User: The target is ferredoxin-type protein NapF from Gammaproteobacteria.

Target sequence: MTENIDTNRRGFLSRLSKPVSSLTEQPEKTRRNAPRPPKAVDEALFLRLCDGCEECLCICPNRVIEVNDQTATLNLDYNECSLCDECTKVCASGALHSSQHSKINLRPDFSQSCNNYLQIDCQQCVLGCPQAAISVEDAERPVVNEEKCNGCGQCRSHCYLGAITMRFHS

Starting minibinder: GPSIDEYIREFEASEEEARIARELQRRVEEAVRRGEGAIERIERLLDELLRKYRKRGHRRLVIVAWNYVMRVIAELEAQQ

A model of the two together, with the target as the first chain:
């Protein structure tokens, strides 16, 4: 195997003729170690940039940002992310960056307390989702469209039964 | 090869940030031409830039540099 026609290779084999359609043109995204505030850069860069300065924690109007292990994390157990971008505006290092799409690695998990499980018509989480990511069909428990959901937790806040928890989705 | 100017434009880097980014491109291109150990050298160049400009109001520069270098590395690995 000669490397002298090209530069060094490292861990990534030559592009295969086999279809690897979902991954071929995009660099692999680093797995999240924790749910980050919206607009966090890739986890590898985030860990290099964030030092736990707490500016985002201090500015968050809903108080859903914590600092753990010297990095910012989201906790949506008590409130939701309003997607206001205040945390991004104050982030001096660029760990939260305006170029990024708002996406939080949390997804709703629905418990047996949900009215739709009991065949009681309820659309609160559907109406409360700004991304239109939740649907209820045929009296079944709500279904989440993973591509549309950005993890903001507003569905949980609209559920007066407490049937929704936000589960980390790495 | 990839051009850092597309990232400078995409992320709207300032003139100062663009100057620094273009210097990074020059050094990355030199590392690619040298061949052996290019990826390791490129990673060191990126780490040096990130350490220097983290917390200095150069938020666009860091994302420009990251995306450029990741694309260069991905293309080098694809040639293997």
């Amino acid at each position: 195997m000669t490397e002298n026609i090209d530069t060094n290779r490292r861990g990534f084999l030559s592009r295969l003729s086999k279809p690897v359609s979902s991954l071929t043109e995009q660099p692999e995204k680093t797995r999240r170690n924790a749910p980050r505030p919206p607009k966090a850069v890739d986890e590898a860069l985030f860990l290099r940039l964030c030092d736990g300065c707490e500016e985002c924690l201090c500015i968050c109007p809903n108080r859903v940002i914590e600092v753990n292990d010297q990095t910012a994390t989201l906790n949506l157990d008590y409130n939701e992310c309003s997607l206001c971008d205040e945390c991004t505006k104050v982030c001096a290092s660029g760990a939260l960056h305006s170029s990024q799409h708002s996406k939080i690695n949390l997804r709703p998990d629905f418990s047996q307390s949900c009215n739709n499980y009991l065949q009681i018509d309820c659309q609160q989480c559907v109406l409360g989702c700004p991304q239109a990511a939740i649907s209820v069909e045929d009296a079944e428990r709500p279904v989440v469209n993973e591509e549309k959901c950005n993890g903001c937790g507003q569905c949980r806040s609209h559920c007066y039964l407490g049937a929704i928890t936000m589960r980390f989705h790495s | 090869g990839p051009s850092i100017d597309e990232y400078i434009r995409e992320f709207e880097a300032s003139e100062e940030e663009a100057r620094i980014a273009r210097e990074l491109q020059r050094r990355v291109e030199e590392a690619v031409r040298r061949g052996e150990g290019a990826i390791e050298r490129i990673e060191r160049l990126l780490d040096e830039l990130l350490r220097k400009y983290r917390k200095r109001g150069h938020r666009r520069l860091v994302i420009v540099a990251w995306n450029y270098v990741m694309r260069v590395i991905a293309e080098l690995e694809a040639q293997q």

All structures and binding effects here are computed predictions, not laboratory measurements.

What does the binder mutation E36D do?

Model: It is predicted to be neutral, so the start remains the current lead. Neither glutamate nor the shorter aspartate makes lasting target contact from this loop, although the pose shifts and binder Trp66 leaves target Arg48.

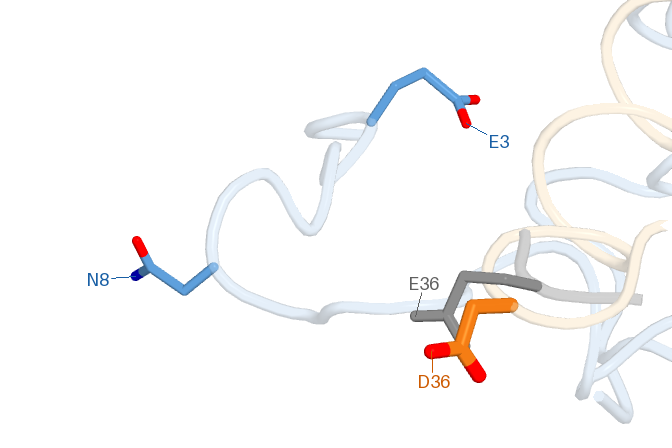
E36D with target Glu3 and Asn8, showing the old side chain in gray, the new in orange and target residues in blue. Each close-up shows one of several predicted models, with close polar atoms joined by dashes; a bond that most other predictions lack is treated as absent in the text.

User: What about R54L/R59S/E77W?

Model: This variant ranks far worse and docks differently. In binder helix 3, Arg54 hydrogen-bonds to target Leu49's backbone and pairs with target Asp51, whereas leucine just rests against target Arg48. Serine loses binder Arg59's hydrogen bonds to the target backbone at Thr88 and Cys91, while binder Trp77 reaches target Pro27. The lost polar contacts are plausible causes, but no mutation is isolated.

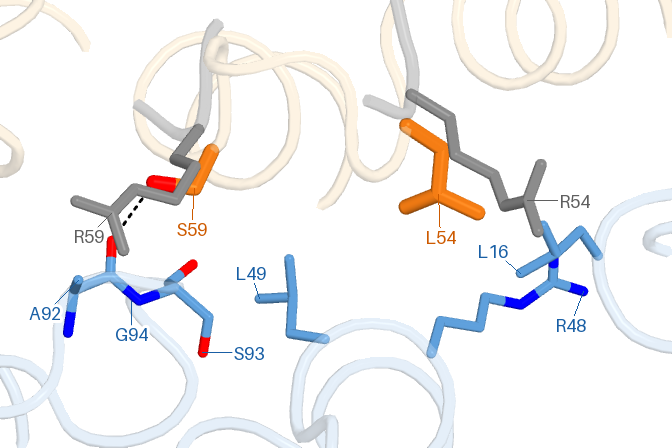
R54L/R59S, with the old binder overlaid on the new pose, beside target Arg48, Leu49 and Ala92 to Gly94.

User: And I63T?

Model: It is predicted to be strongly deleterious. Ile63, in binder helix 4, lies against target His97, and with threonine no reliable pose emerges. A smaller, more polar side chain probably covers that ring poorly.

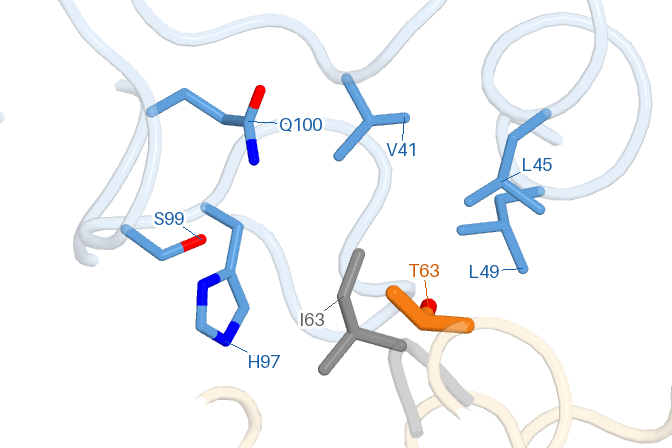
I63T with target Val41, Leu45, Leu49 and His97.

User: How does E36H fare?

Model: It ranks about level and is not kept. The pose moves, but histidine finds no steady partner either, suggesting a tolerant position outside the interface.

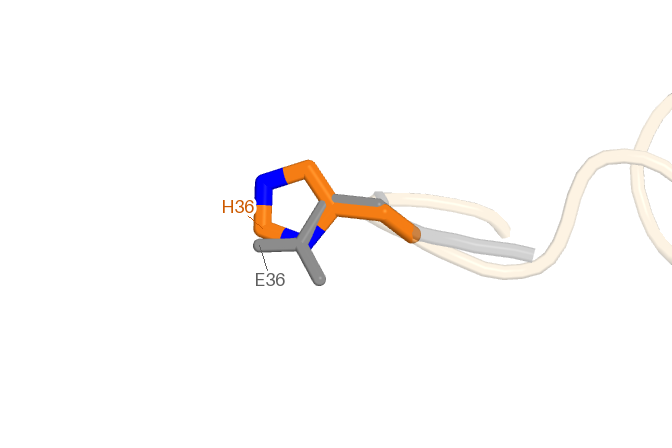
E36H, with the old binder overlaid on the new pose and no target residue nearby.

User: What happens with H58F?

Model: The variant is expected to be a stronger binder and becomes the current lead. Neither ring engages the target from this loop, so the effect seems indirect. In the shifted pose, binder Leu46 and Trp66 gain hydrophobic contact with target Leu13, and binder Lys55 moves its packing from target Ser93 to Asp51. Binder Arg54 loses its salt bridge and switches its hydrogen bond from the backbone of target Leu49 to that of Arg48.

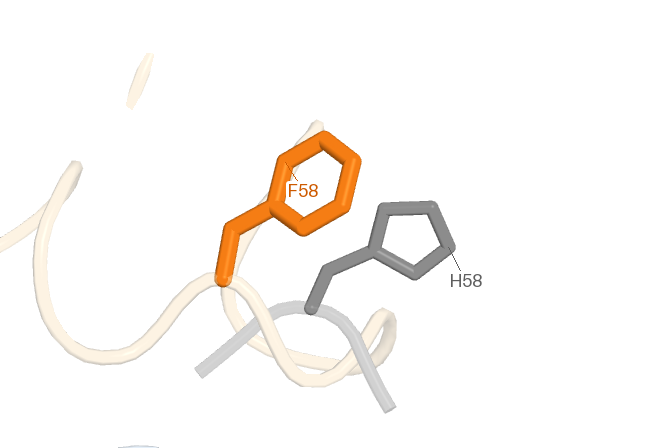
H58F, with no target residue close enough to draw.

User: What does R54Q/W66Y/M70W do?

Model: It is predicted to destabilize the complex greatly, leaving no dependable pose. In the current lead, Trp66 of binder helix 4 contacts target Phe12, Leu13, Leu16, Ala44 and Leu45, and binder Met70 shares Leu13 and Leu16. Resizing both may spoil that hydrophobic fit, though losing binder Arg54 could also explain the result.

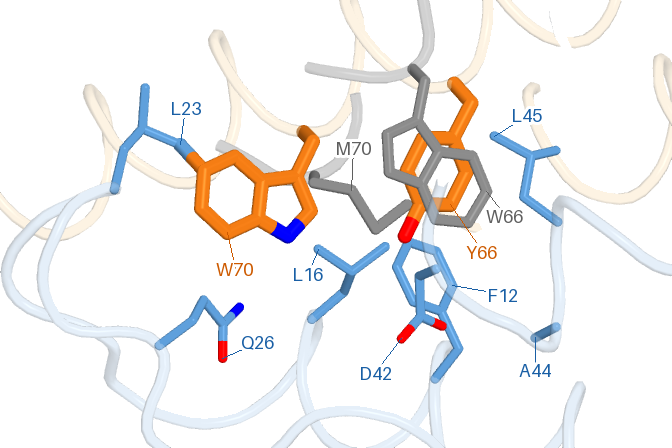
W66Y/M70W with target Phe12, Leu16, Ala44 and Leu45.

User: And R54A alone?

Model: It ranks far worse. Alanine cannot donate arginine's hydrogen bond to target Arg48's backbone and only grazes target Leu49. Binder Leu46 also leaves target Leu13, and binder Arg59 loses its bond to target Thr88. New contacts with target Ser93 and Pro27 apparently do not compensate.

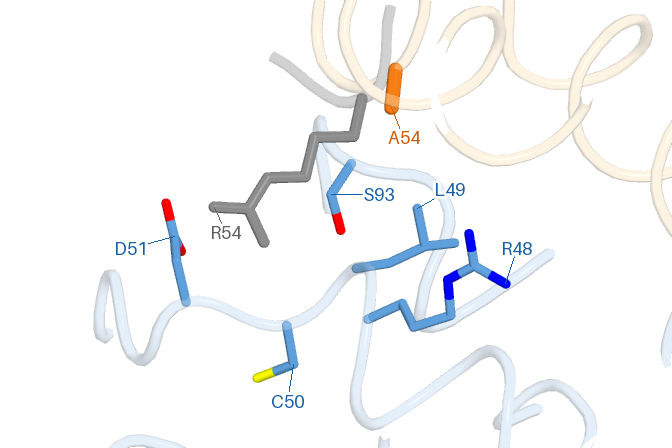
R54A with target Arg48, Leu49 and Asp51.

User: The next step is K55R. How does it compare?

Model: It is predicted to be neutral, and the current lead stands. Either positive side chain forms a salt bridge from this binder loop to target Asp51, which likely explains the tie. Elsewhere, binder Leu46 trades target Leu13 for Phe12, and binder Trp66 also leaves Leu13.

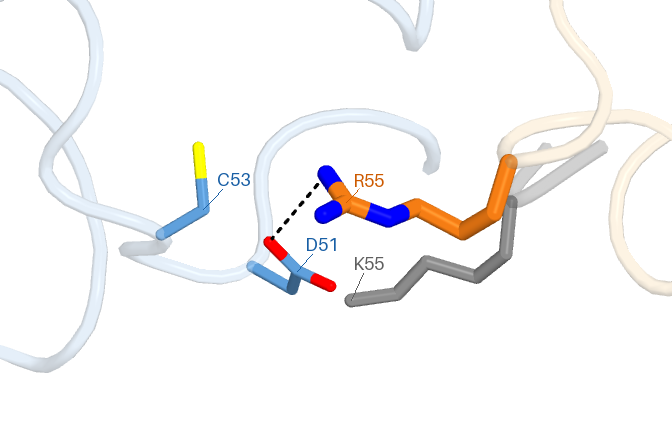
K55R with target Asp51 and Cys53.

User: What about R54M?

Model: This is expected to be a much weaker binder, with no well-defined placement. Methionine is long and could in principle lie against target Leu49, but it lacks arginine's charge and hydrogen-bond donors. Length alone therefore seems insufficient.

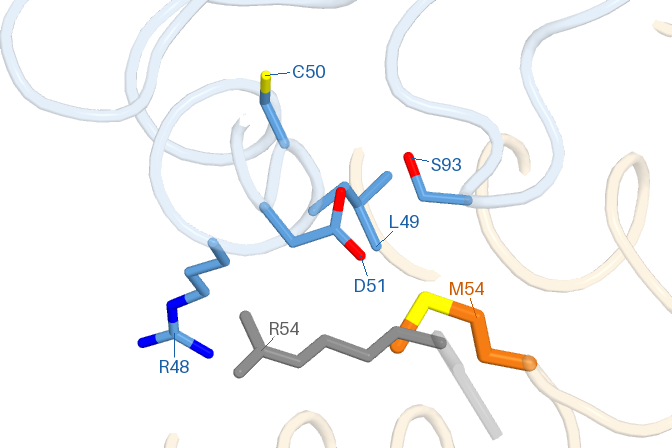
R54M with target Arg48, Leu49 and Asp51.

User: How does L50V/I63A/E77L do?

Model: It ranks far worse, and its pose is uncertain. The mutations shorten binder Leu50, which sits against target Leu45 and Arg48, and binder Ile63, which covers target His97. Binder Glu77 only brushes target Pro19, so lost packing at the other two sites is the likelier cause, though this step cannot separate them.

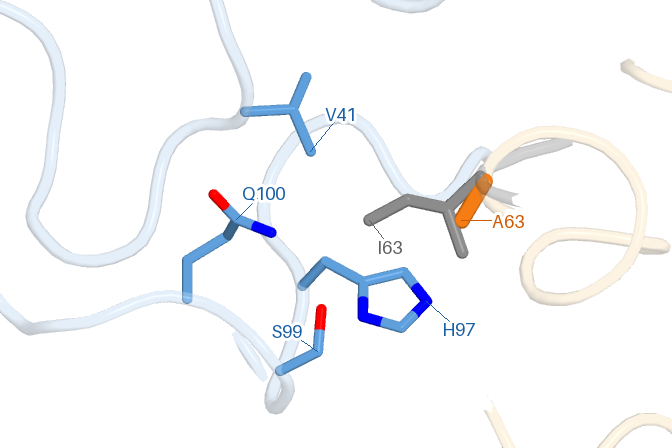
I63A, overlaid on the earlier design's pose, with target Val41, His97, Ser99 and Gln100.

User: And L50A by itself?

Model: It is predicted to be severely deleterious, with no convincing docking. A methyl group probably cannot reach from binder helix 3 to target Leu45 and Arg48 as leucine does, which points to a need for hydrophobic bulk.

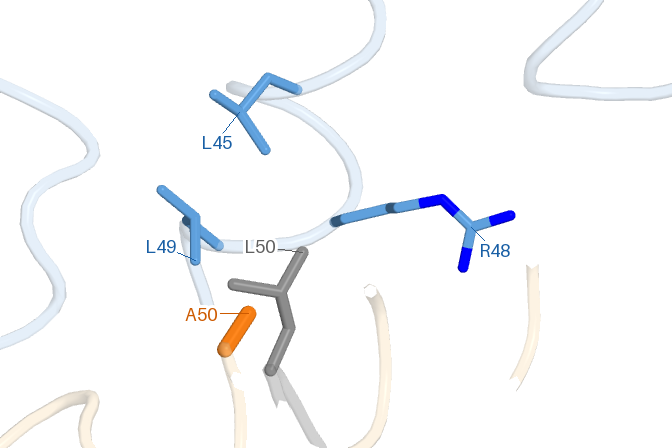
L50A with target Leu45, Arg48 and Leu49.

User: What does R59M do?

Model: It ranks far worse. Methionine lies along target Ala92, Ser93, Gly94 and His97, but cannot make arginine's hydrogen bonds to the backbone of target Thr88 and Cys91. The pose shifts, and binder Leu46 and Trp66 lose target Leu13. This binder loop position appears to need hydrogen-bond donors more than packing.

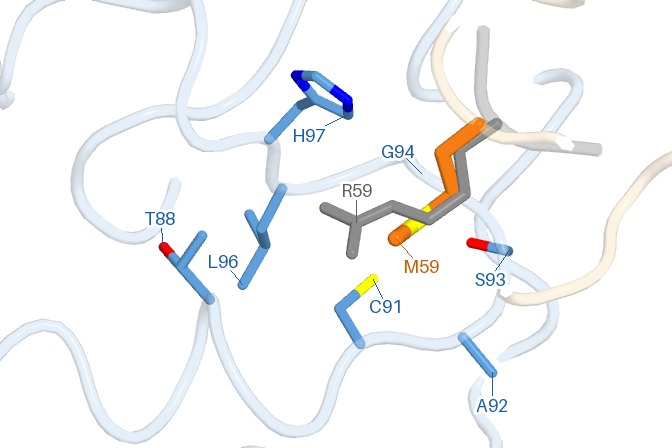
R59M with target Thr88, Cys91 to Gly94 and His97.

User: How about R60N?

Model: It is predicted to stabilize the complex greatly and joins H58F in the current lead. Arg60, in binder helix 4, hardly meets target His97, whereas asparagine hydrogen-bonds to it. The short amide probably fits this distance better. The gain comes even though binder Arg59 loses its packing against target Ala92 and Gly94 and its backbone hydrogen bond to His97.

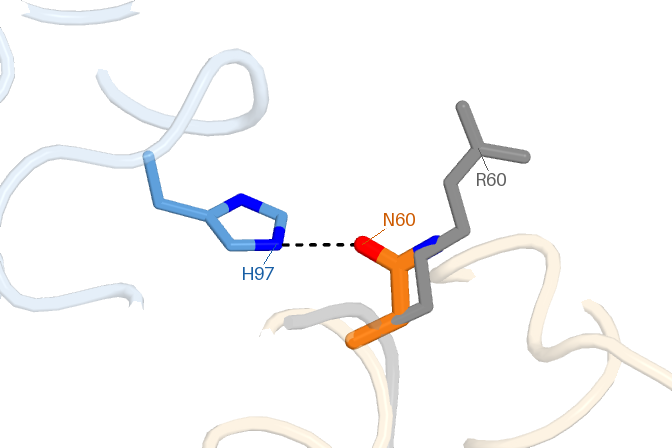
R60N with target His97.

User: What happens with E43S/D47Y/R54N?

Model: This helix 3 variant is expected to be a far weaker binder. Serine gives up binder Glu43's faint contact with target Phe12. Tyrosine replaces binder Asp47's salt bridge to target Arg48 with a hydrogen bond and packing, and binder Asn54 bonds to target Leu49's backbone in a shifted pose. Lost charge or reach may matter, but no single mutation can be blamed.

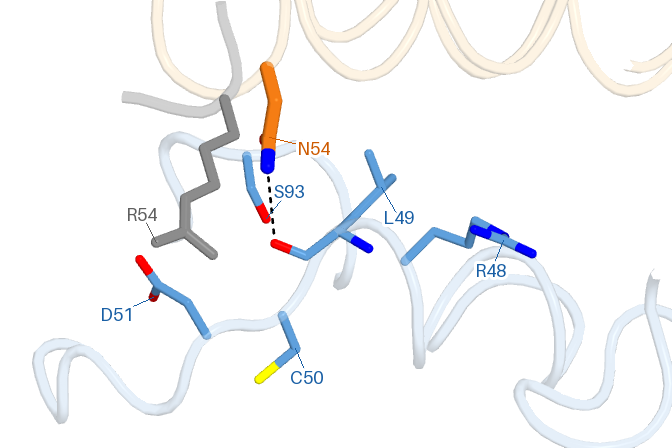
R54N with target Arg48, Leu49 and Asp51.

User: And K55R/V62G/N67E?

Model: The combination is predicted to be beneficial and becomes the current lead. Binder Arg55 keeps the salt bridge to target Asp51, glycine gives up most of binder Val62's contact with target Leu49, and binder position 67 still has no steady partner. As the pose shifts, binder Ile63 gains target Leu45 and binder Glu77 gains target Leu16, while binder Arg59 releases target Thr88. Removing valine may let helix 4 settle differently, but only K55R appears alone, with a neutral result in an earlier lead, so the credit stays with the set.

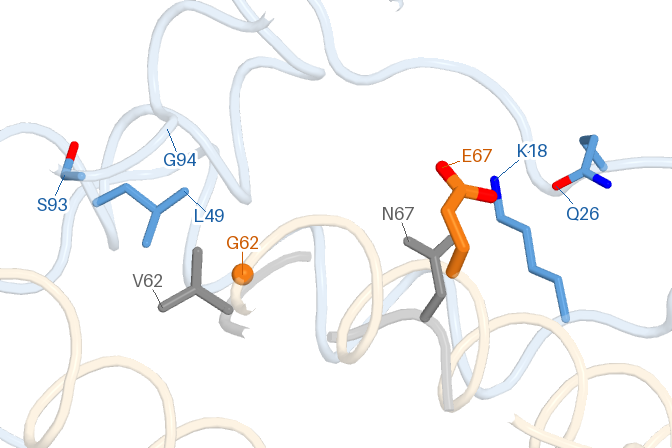
V62G/N67E with target Lys18, Gln26, Leu49, Ser93 and Gly94.

User: Which design ranks best overall?

Model: The one carrying K55R/H58F/R60N/V62G/N67E, which ranks far better than the start and has a confidently predicted interface.

Its sequence: GPSIDEYIREFEASEEEARIARELQRRVEEAVRRGEGAIERIERLLDELLRKYRRRGFRNLGIVAWEYVMRVIAELEAQQ

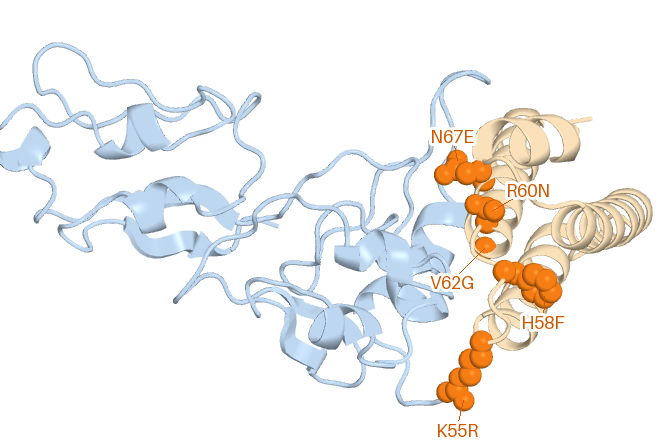
The whole final complex, with the target pale blue, the binder pale orange and side chains that differ from the start as orange spheres.

User: What does this target want from a binder?

Model: The predictions favor a hydrophobic center: binder Leu50 against target Leu45 and Arg48, binder Ile63 against target Leu45 and His97, and binder Trp66 against target Phe12, Ala44 and Leu45. Single mutations support the first two, while the tryptophan's role is inferred mainly from contacts.

Around that center, they favor well-placed hydrogen bonds. Binder Arg54 reaches the target backbone at Arg48, binder Arg59 reaches it at Lys89 and Cys91, and binder Asn60 meets target His97. Salt bridges link binder Asp47 to target Arg48, and either lysine or arginine at binder position 55 to target Asp51. Binder Phe58 and the Arg55, Gly62 and Glu67 set are also favored, possibly through the pose.

The predictions argue against shrinking binder Leu50 or Ile63, or replacing binder Arg54 or Arg59, even with a long nonpolar side chain such as methionine.